The target is UPF0248 protein DRO12_01760 from a Thermoprotei archaeon, a member of a protein family whose function is uncharacterized. The sequence shown may be only one domain of it.

Target sequence: MLKGKTMREAINSILWNQRESKERYSLLVLDRFDGIIEIPLREVERVDRGYIYFRDPPGKFIPIHRVRAILKDGEIVWSRRKST

The binder is an antibody Fv, a heavy-chain and a light-chain variable domain, numbered here sequentially along each chain. Everything said below about structure and binding was computed; none of it was measured in a laboratory.

Starting design: VH: QVQLVQSGAEVKKPGSSVKVSCKASGGIISYDAVSWVRQAPGQGLEWMGWILLLLDMINYAQKFQGRVIITADESSNTAYMELNSLKSEDTAVYYCAKAELVRQPSGTYRLRMDKDIWGQGTMVTVSS VL: DIVLTQTPLSLPVSLGDQASISCRSSQSLVLSDGNSYLHWYLQKPGQSPKLLIYKASNRVSGVPDRFSGSGSGTDFTLKISRVEAEDLGVYFCSQLDLLGPITFGAGTKLELK

Predicted complex (target, then binder):
Amino acid sequence: MLKGKTMREAINSILWNQRESKERYSLLVLDRFDGIIEIPLREVERVDRGYIYFRDPPGKFIPIHRVRAILKDGEIVWSRRKST
Amino acid sequence: QVQLVQSGAEVKKPGSSVKVSCKASGGIISYDAVSWVRQAPGQGLEWMGWILLLLDMINYAQKFQGRVIITADESSNTAYMELNSLKSEDTAVYYCAKAELVRQPSGTYRLRMDKDIWGQGTMVTVSS
Amino acid sequence: DIVLTQTPLSLPVSLGDQASISCRSSQSLVLSDGNSYLHWYLQKPGQSPKLLIYKASNRVSGVPDRFSGSGSGTDFTLKISRVEAEDLGVYFCSQLDLLGPITFGAGTKLELK
Repeated sequence: MLKGKTMREAINSILWNQRESKERYSLLVLDRFDGIIEIPLREVERVDRGYIYFRDPPGKFIPIHRVRAILKDGEIVWSRRKST
Repeated sequence: QVQLVQSGAEVKKPGSSVKVSCKASGGIISYDAVSWVRQAPGQGLEWMGWILLLLDMINYAQKFQGRVIITADESSNTAYMELNSLKSEDTAVYYCAKAELVRQPSGTYRLRMDKDIWGQGTMVTVSS
Repeated sequence: DIVLTQTPLSLPVSLGDQASISCRSSQSLVLSDGNSYLHWYLQKPGQSPKLLIYKASNRVSGVPDRFSGSGSGTDFTLKISRVEAEDLGVYFCSQLDLLGPITFGAGTKLELK
């Protein structure tokens, strides 16, 4: 489960888990011009402490704090809201 | 349907604080943007901030930054606005307003504007 | 910050008159979906504001068709084709986008001559 993980840990747990289908996941991301947008997780190449890097276009990245939630099959499975 | 019910009128002294509640019924507060707007007597509308609890997003108007605290409690389905260091010019009716976050076919999320819902308002009077 | 400038600030009318209220934005309100995110509210005395028109020209369900909104980008107009007594009050334009500050015009008081 993704509860209790940081955003980076949650994304990495999906990206590097060979038993997970990345196609079921997407991210809700703050965009300066479009508000909140949904980005399929399959478009994410990697994540570090500060940024999320995308496959297309190559070299595209955004600050990780712009990612507000992770969706699985259209439903939120991780959000920045803390329950504790 | 969905209603926002605010706490009752308050009379406060300068330098004190006020905390206004906004309880939702017929909907879930944590999934929606809740804005706080005030109106001084005979004046226009002044936005104070909004909260979208689900995404842990809060935005305060620059004028109120440092004096306003906007929170929400999912268990009680209630949003709160606290205004500190009250002055006589803070005398106003305080409104909460709610809009639903909706996914569009493009994958962009927008507020649903045709269901804009307002609370009844809370009069806060600041006088010695 | 976006500034909304309403004109006129006071609009005295007789019942049955046409009324026209202008709202100008300091910046374009067009978002990536091509819509202008400018909204119109009516506030009657002692009441909270009520939404009349959203996204420049769309009437909220139950709003009479004598109300119409027009405009795009920075210049917007609210028209009332035949003013009735229930239309009196203060009209505000507003811009609302998910991420930015919400802005209101100063208001236009529609009142009897």

The site on the target combined three kinds of surface. Strand residues L28, L30, I36 and I76 offered greasy side chains. E38, on a strand, and D34, in a loop, carried negative charge. R68, R80 and R81 carried positive charge. In the starting model, the heavy-chain CDR-H2 loop lay against I76, S79 and the arginines, while CDR-H3 ran beside D34, I36 and E38. The light chain added smaller contacts around L30, D34, G35 and I36.

## Step 1: heavy-chain L54W and L55W

Two neighboring CDR-H2 leucines were both changed to tryptophan. L54 had packed against the target's I76, and its backbone had hydrogen bonded to S79. L55 had packed against R68 and made a backbone hydrogen bond to it.

Model output for L54W with L55W: severely impaired binding to the target. The working design stayed as it was. Neither tryptophan settled into a reliable predicted position, so no new contacts can be described. Two much larger side chains may have been too bulky for this part of the interface, though the pair cannot be separated.

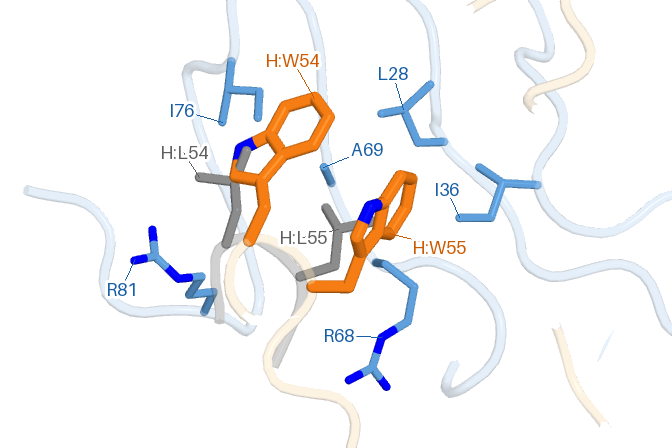
Heavy-chain L54W and L55W near target residues L28, I36, R68, A69, I76 and R81, with old side chains in gray, new ones in orange and the target in blue. Each close-up shows one of several predicted models, with close polar atoms joined by dashes; the discussion ignores those that don't recur across predictions.

## Step 2: heavy-chain L55F and Y109E, light-chain L99P

This step put phenylalanine at CDR-H2 position 55, glutamate at CDR-H3 position 109 and proline at light-chain CDR-L3 position 99. L55 had its contacts with R68. Y109 had packed on the target's L28 and I36 and paired with I36 backbone to backbone. Light-chain L99 had packed on L30 and G35.

In summary, L55F, Y109E and L99P together were predicted to be a large setback, and the working design was kept. The model gave no dependable placement for any of the three. One plausible contributor is Y109E, which put a negative charge where an aromatic ring had rested on greasy residues.

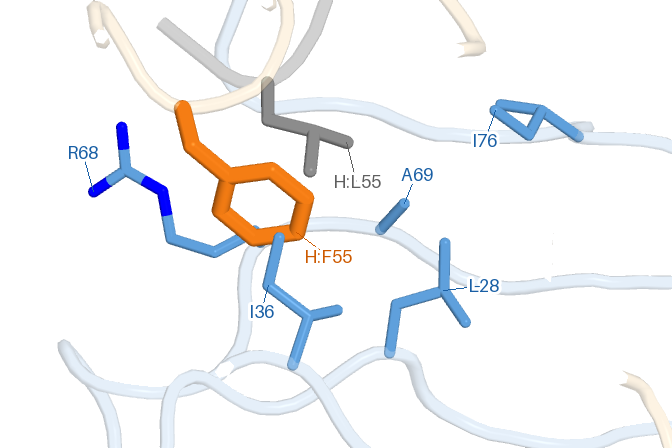
Heavy-chain L55F near target residues L28, I36, R68, A69 and I76.

## Step 3: heavy-chain R103Y, light-chain L98S

In CDR-H3, R103 had formed a salt bridge with the target's E38. In CDR-L3, L98 had packed on I36. The mutations replaced them with tyrosine and serine.

Once R103Y and L98S were introduced, the predicted interaction between binder and target weakened greatly. The working design did not change. The new side chains had no trustworthy modelled positions. Tyrosine is neutral and cannot replace arginine's charge pairing with E38, which may explain part of the loss; the serine's share is unknown.

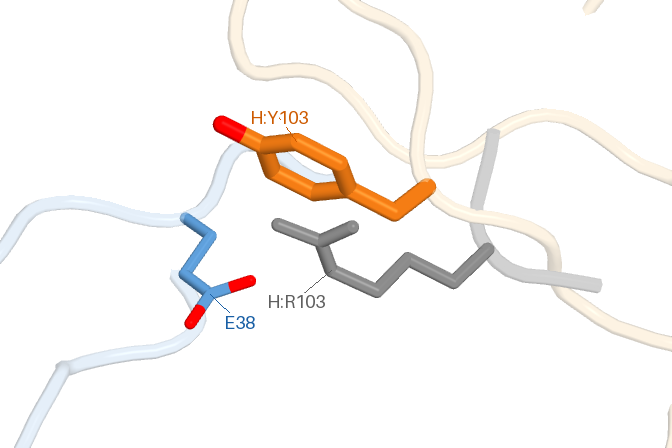
Heavy-chain R103Y near target residue E38.

## Step 4: heavy-chain L54Q

Position 54 was now tested alone, with glutamine replacing the leucine that packed on I76 and hydrogen bonded through its backbone to S79.

Model output for L54Q: essentially unaltered binding to the target, so the mutation was not carried forward. Glutamine kept both old contacts and added a hydrogen bond to the target's R81. That polar gain may have offset the loss of a greasier side chain.

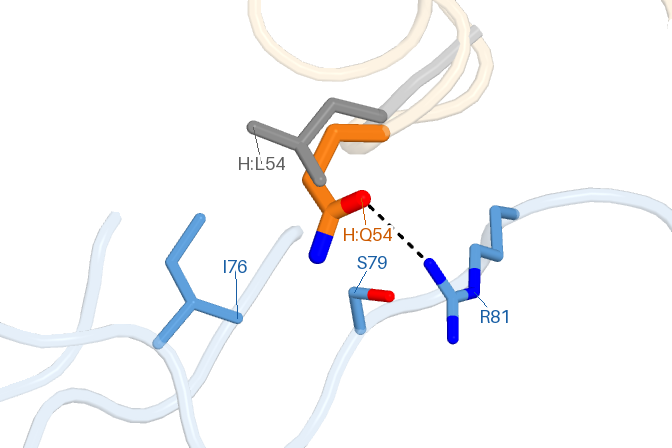
Heavy-chain L54Q near target residues I76, S79 and R81.

## Step 5: light-chain L98F

Light-chain L98, in CDR-L3, was changed to phenylalanine, again as a single mutation. The leucine had packed on the target's I36.

In summary, L98F was predicted to be a neutral change, and the working design kept its leucine. Phenylalanine still packed on I36. Both side chains are hydrophobic, which probably explains why the exchange made little difference.

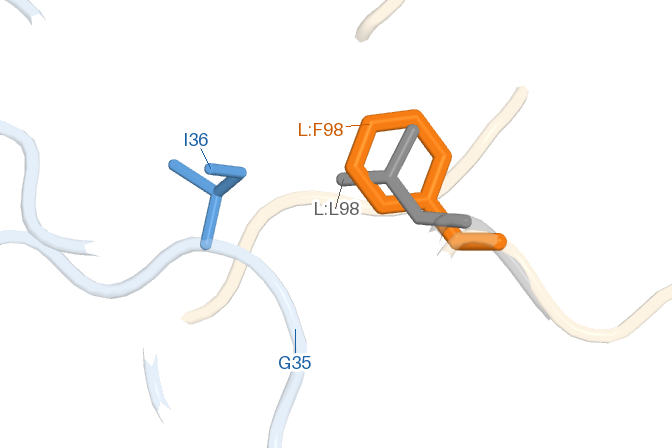
Light-chain L98F near target residues G35 and I36.

## Step 6: heavy-chain T108A, Y109I and R110I

Three consecutive CDR-H3 residues changed together. T108 had packed on the target's D34, Y109 had covered L28 and I36, and the R110 side chain had hydrogen bonded to the backbone of D34.

Once T108A, Y109I and R110I were introduced, the interaction was predicted to weaken. The working design was retained. None of the replacements had a well-defined modelled position. Isoleucine cannot make the side-chain hydrogen bond that arginine made, a likely part of the cost, but three simultaneous mutations leave the blame shared.

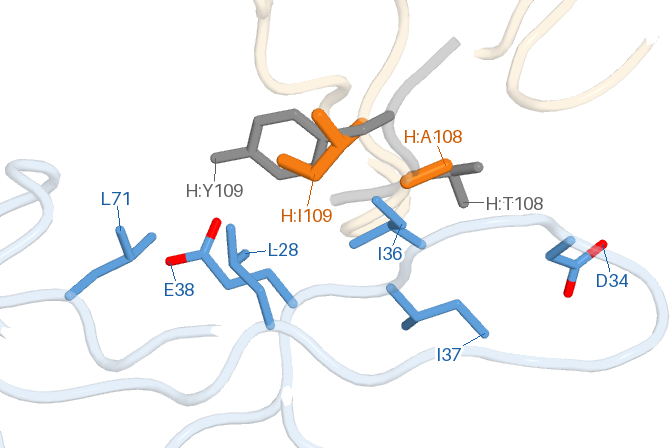
Heavy-chain T108A and Y109I near target residues L28, D34, I36, I37, E38 and L71.

## Step 7: heavy-chain L54H, light-chain L99Y

Histidine replaced L54, which had contacted I76 and S79. Tyrosine replaced light-chain L99, which had packed on the target's L30 and G35.

Model output for L54H with L99Y: impaired binding to the target. Neither mutation was kept. The model could not place either new side chain with confidence. Both replacements were more polar than leucine, which may have suited the greasy contacts less well, but neither was tested alone.

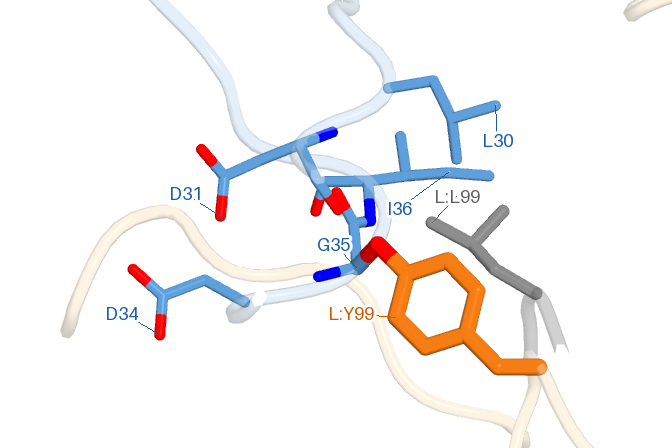
Light-chain L99Y near target residues L30, D31, D34, G35 and I36.

## Step 8: heavy-chain G107N, light-chain L31Y

In CDR-H3, G107 had paired backbone to backbone with the target's E38. It became asparagine. In CDR-L1, L31 had no steady contact with the target and became tyrosine.

In summary, G107N with L31Y was predicted to be a neutral change, and the working design stood. Asparagine kept the backbone pairing but gained no listed side-chain contact, and Y31 still had no steady contact. With the interface so little altered, a flat result is unsurprising.

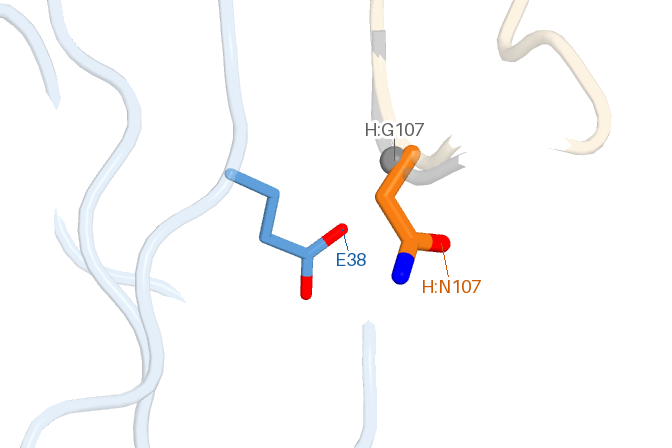
Heavy-chain G107N near target residue E38.

## Step 9: heavy-chain T108I

T108, which packed on the target's D34 from CDR-H3, was changed alone to isoleucine.

Once T108I was introduced, the predicted interaction between binder and target strengthened. The mutation joined the working design. Isoleucine was still listed as packing on D34, so the contact list does not explain the gain by itself. Its larger, more hydrophobic side chain may have covered the surface better.

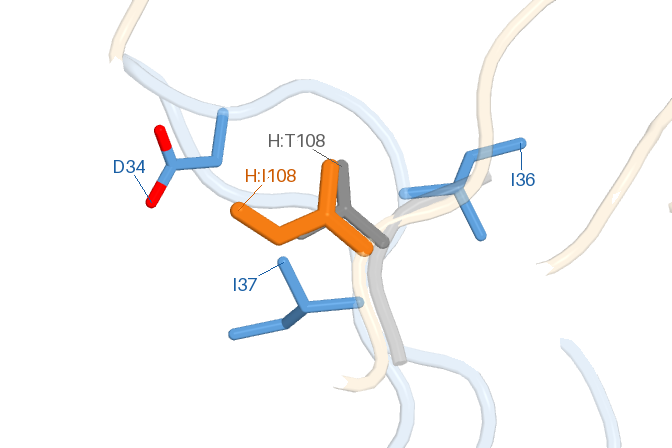
Heavy-chain T108I near target residues D34, I36 and I37.

## Step 10: heavy-chain D56A, L101W and I108T

This step changed D56 in CDR-H2, whose backbone hydrogen bonded to R68 and which packed on R80. It also changed L101 in CDR-H3, which had only a marginal contact with I36, and returned position 108 to threonine.

Model output for D56A, L101W and I108T: impaired binding to the target. The working design kept I108. A56 retained its earlier contacts and also packed on R81 and K82, T108 reached both D34 and I37, and W101 had no steady contact. More contacts did not mean better predicted binding. Undoing the isoleucine that had helped alone is a reasonable partial explanation.

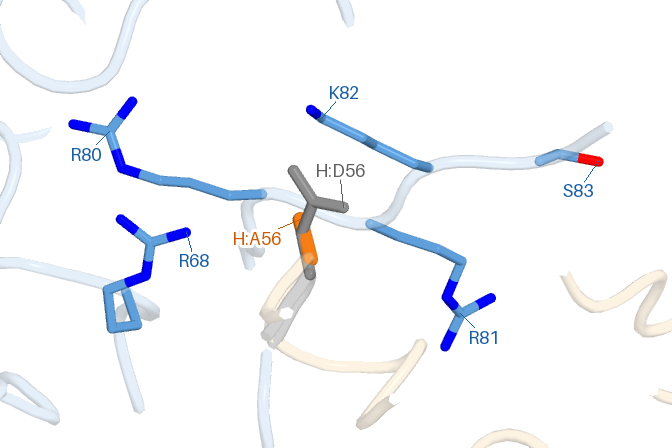
Heavy-chain D56A near target residues R68, R80, R81, K82 and S83.

## Step 11: heavy-chain L54A, L55I and Y109F

L54 still contacted I76 and S79. L55 now packed on the target's L28 and R68, with its backbone bonded to R68. Y109 covered L28 and I36, paired with the I36 backbone and hydrogen bonded to E38.

In summary, L54A, L55I and Y109F were predicted to be a setback, leaving the working design in place. A54 made only faint contact with I76 and S79. I55 packed on I36 and R68, and F109 kept its packing and backbone pairing but lost the bond to E38. Alanine's small size and phenylalanine's missing hydroxyl may both have cost something; their shares are unresolved.

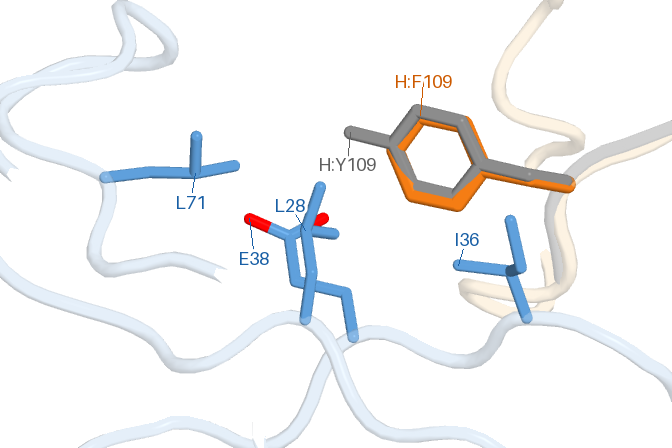
Heavy-chain Y109F near target residues L28, I36, E38 and L71.

## Step 12: heavy-chain I51V, D56P and I108D

I51, in CDR-H2, had no steady target contact. D56 bonded to R68 through its backbone and packed on R80, while I108 packed on D34. They became valine, proline and aspartate.

Once I51V, D56P and I108D were introduced, the interaction was predicted to weaken sharply. The working design was unchanged. No replacement had a clear modelled position. I108D brought a second negative charge to the neighborhood of the target's D34, so repulsion is a plausible contributor.

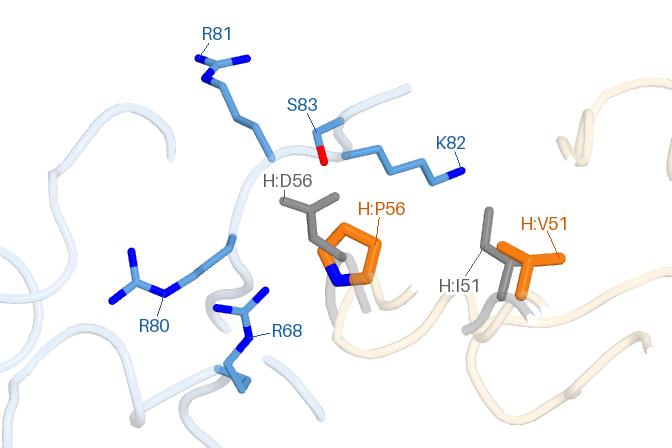
Heavy-chain I51V and D56P near target residues R68, R80, R81, K82 and S83.

## Step 13: heavy-chain Y109R and R110Y

Y109 had both greasy packing and a hydrogen bond to E38. Beside it, the R110 side chain bonded to the D34 backbone. The mutations placed arginine at 109 and tyrosine at 110.

Model output for Y109R with R110Y: impaired binding to the target, so neither was kept. R109 retained the L28 and I36 contacts and formed a salt bridge with E38, but Y110 had no steady contact. The lost bond to D34 may have outweighed the new charge pairing.

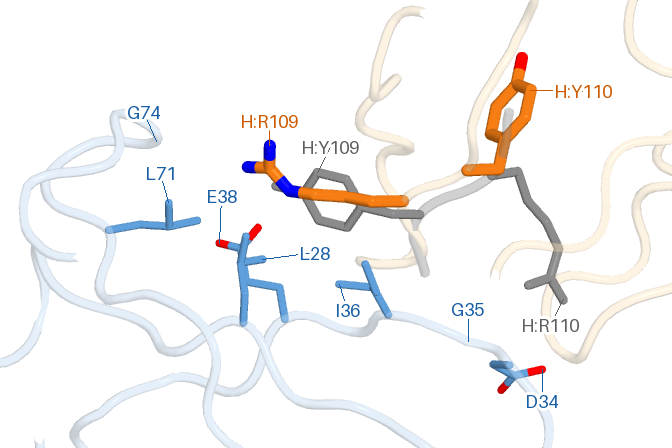
Heavy-chain Y109R and R110Y near target residues L28, D34, G35, I36, E38, L71 and G74.

## Step 14: heavy-chain G107L and D116E

G107 contacted E38 only through its backbone. D116, also in CDR-H3, had no steady target contact. They became leucine and glutamate.

In summary, G107L with D116E was predicted to be an improvement, and both entered the working design. L107 kept the backbone pairing and added packing on the target's E38 and P40. E116 still made no steady contact. The added hydrophobic side chain probably helped, although the two mutations were not separated.

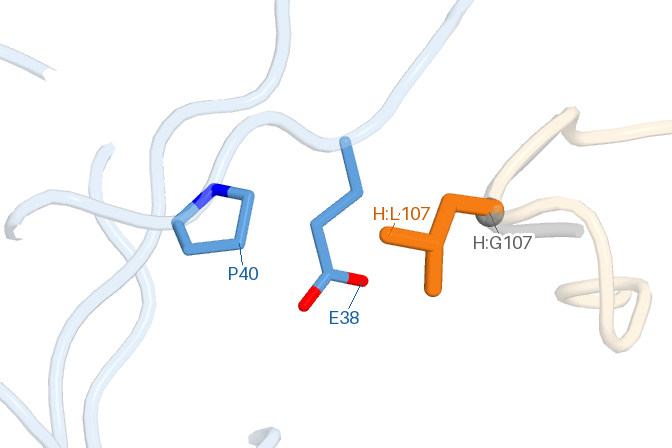
Heavy-chain G107L near target residues E38 and P40.

## Step 15: heavy-chain L107G, I108T and E116M

Positions 107 and 108 returned to their original glycine and threonine, removing a leucine that packed on E38 and P40 and an isoleucine that packed on D34. E116, without steady contact, became methionine.

Once L107G, I108T and E116M were introduced, the predicted interaction weakened greatly. The working design kept all three earlier residues. G107 retained only its backbone pairing, while T108 packed on D34 and I37. Losing two larger hydrophobic side chains together is the likeliest explanation, with E116M's effect unknown.

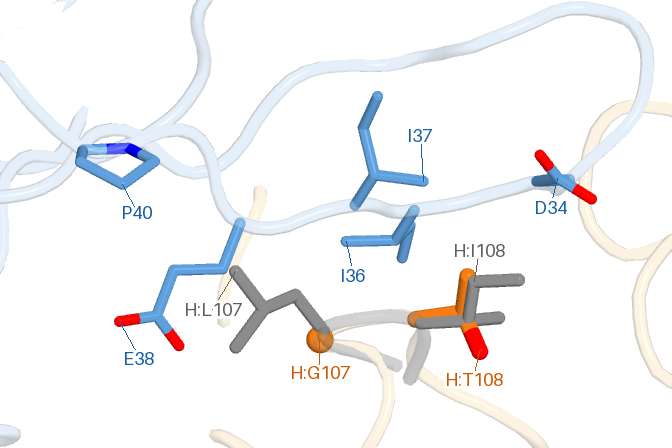
Heavy-chain L107G and I108T near target residues D34, I36, I37, E38 and P40.

## Step 16: heavy-chain L52F, L55I and L107A

L52, in CDR-H2, had only a slight contact with I36. L55 packed on and bonded to R68, and L107 packed on E38 and P40. They became phenylalanine, isoleucine and alanine.

Model output for L52F, L55I and L107A: roughly unaltered binding to the target. The working design was retained. F52 had no steady contact, I55 gained packing on I36, and A107 kept E38 but lost P40. Gains and losses may have balanced, but the contacts cannot show which mattered.

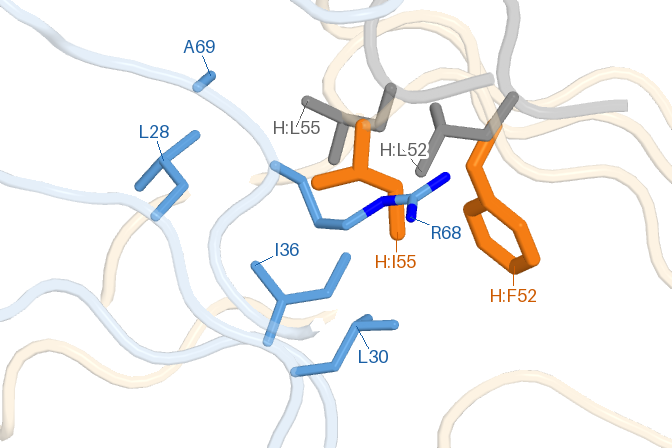
Heavy-chain L52F and L55I near target residues L28, L30, I36, R68 and A69.

## Step 17: heavy-chain L54I, light-chain G100Q and I102V

L54 now packed on I76, S79 and R81, with backbone hydrogen bonds to S79 and R81. Light-chain G100 and I102, in CDR-L3, had no steady target contacts. The three became isoleucine, glutamine and valine.

In summary, L54I, G100Q and I102V were predicted to be an improvement, and all three were carried forward. I54 kept I76 and S79 but lost its R81 contacts, while Q100 and V102 still touched nothing steadily. Elsewhere, heavy-chain L101 gained packing on I36 and light-chain L99 on D34. These mixed changes do not clearly explain the gain.

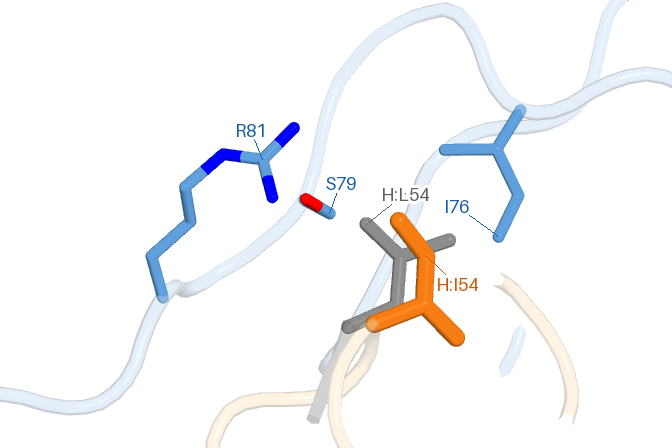
Heavy-chain L54I near target residues I76, S79 and R81.

The last working design was also the best overall, with predicted binding far better than the start. It carried heavy-chain L54I, G107L, T108I and D116E, and light-chain G100Q and I102V.

Final design: VH: QVQLVQSGAEVKKPGSSVKVSCKASGGIISYDAVSWVRQAPGQGLEWMGWILLILDMINYAQKFQGRVIITADESSNTAYMELNSLKSEDTAVYYCAKAELVRQPSLIYRLRMDKEIWGQGTMVTVSS VL: DIVLTQTPLSLPVSLGDQASISCRSSQSLVLSDGNSYLHWYLQKPGQSPKLLIYKASNRVSGVPDRFSGSGSGTDFTLKISRVEAEDLGVYFCSQLDLLQPVTFGAGTKLELK

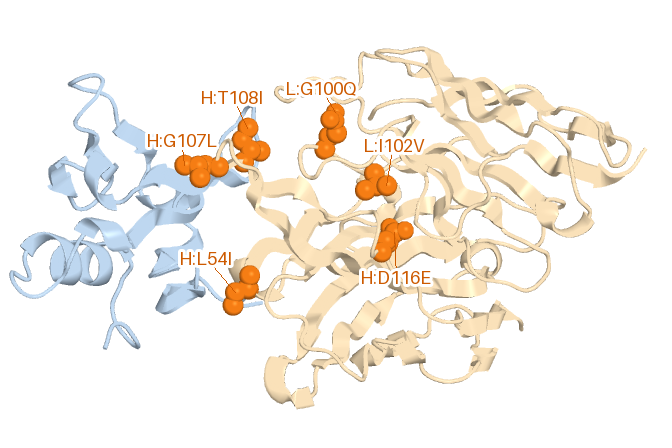
The whole final complex, with the target in pale blue, the binder in pale orange and the side chains that differ from the start as orange spheres.

## What this target wants from a binder

The predictions favored a heavy-chain CDR-H3 that combined hydrophobic cover with well-placed polar groups. Position 108 had the clearest lesson: isoleucine beside D34 helped when tested alone, while aspartate appeared in a much weaker combination. At 107, leucine packing on E38 and P40 looked favorable, but alanine was tolerated in one combination, so leucine may not be essential.

Y109 served both sides of the site, covering L28 and I36 and bonding to E38. Glutamate, isoleucine, phenylalanine and arginine there all belonged to weaker combinations, so keeping tyrosine is the cautious choice. The same holds for R103, which paired with E38, and R110, whose side chain reached the D34 backbone.

In CDR-H2, position 54 favored a medium-sized side chain against I76 and S79. Isoleucine came with an improvement and glutamine was neutral alone, whereas tryptophan, histidine and alanine appeared in losing combinations. Leucine suited position 55 beside R68; isoleucine had mixed results, and the larger aromatics came with large predicted losses. D56 is best kept near R68 and R80, though its replacements were never isolated.

On the light chain, a hydrophobic residue at 98 suited I36, with leucine and phenylalanine equivalent. L99 is worth retaining, since proline and tyrosine appeared only in weaker combinations. Above all, the predictions advise against adding negative charge near D34 and E38, crowding CDR-H2 with tryptophan, or counting contacts as proof of better binding.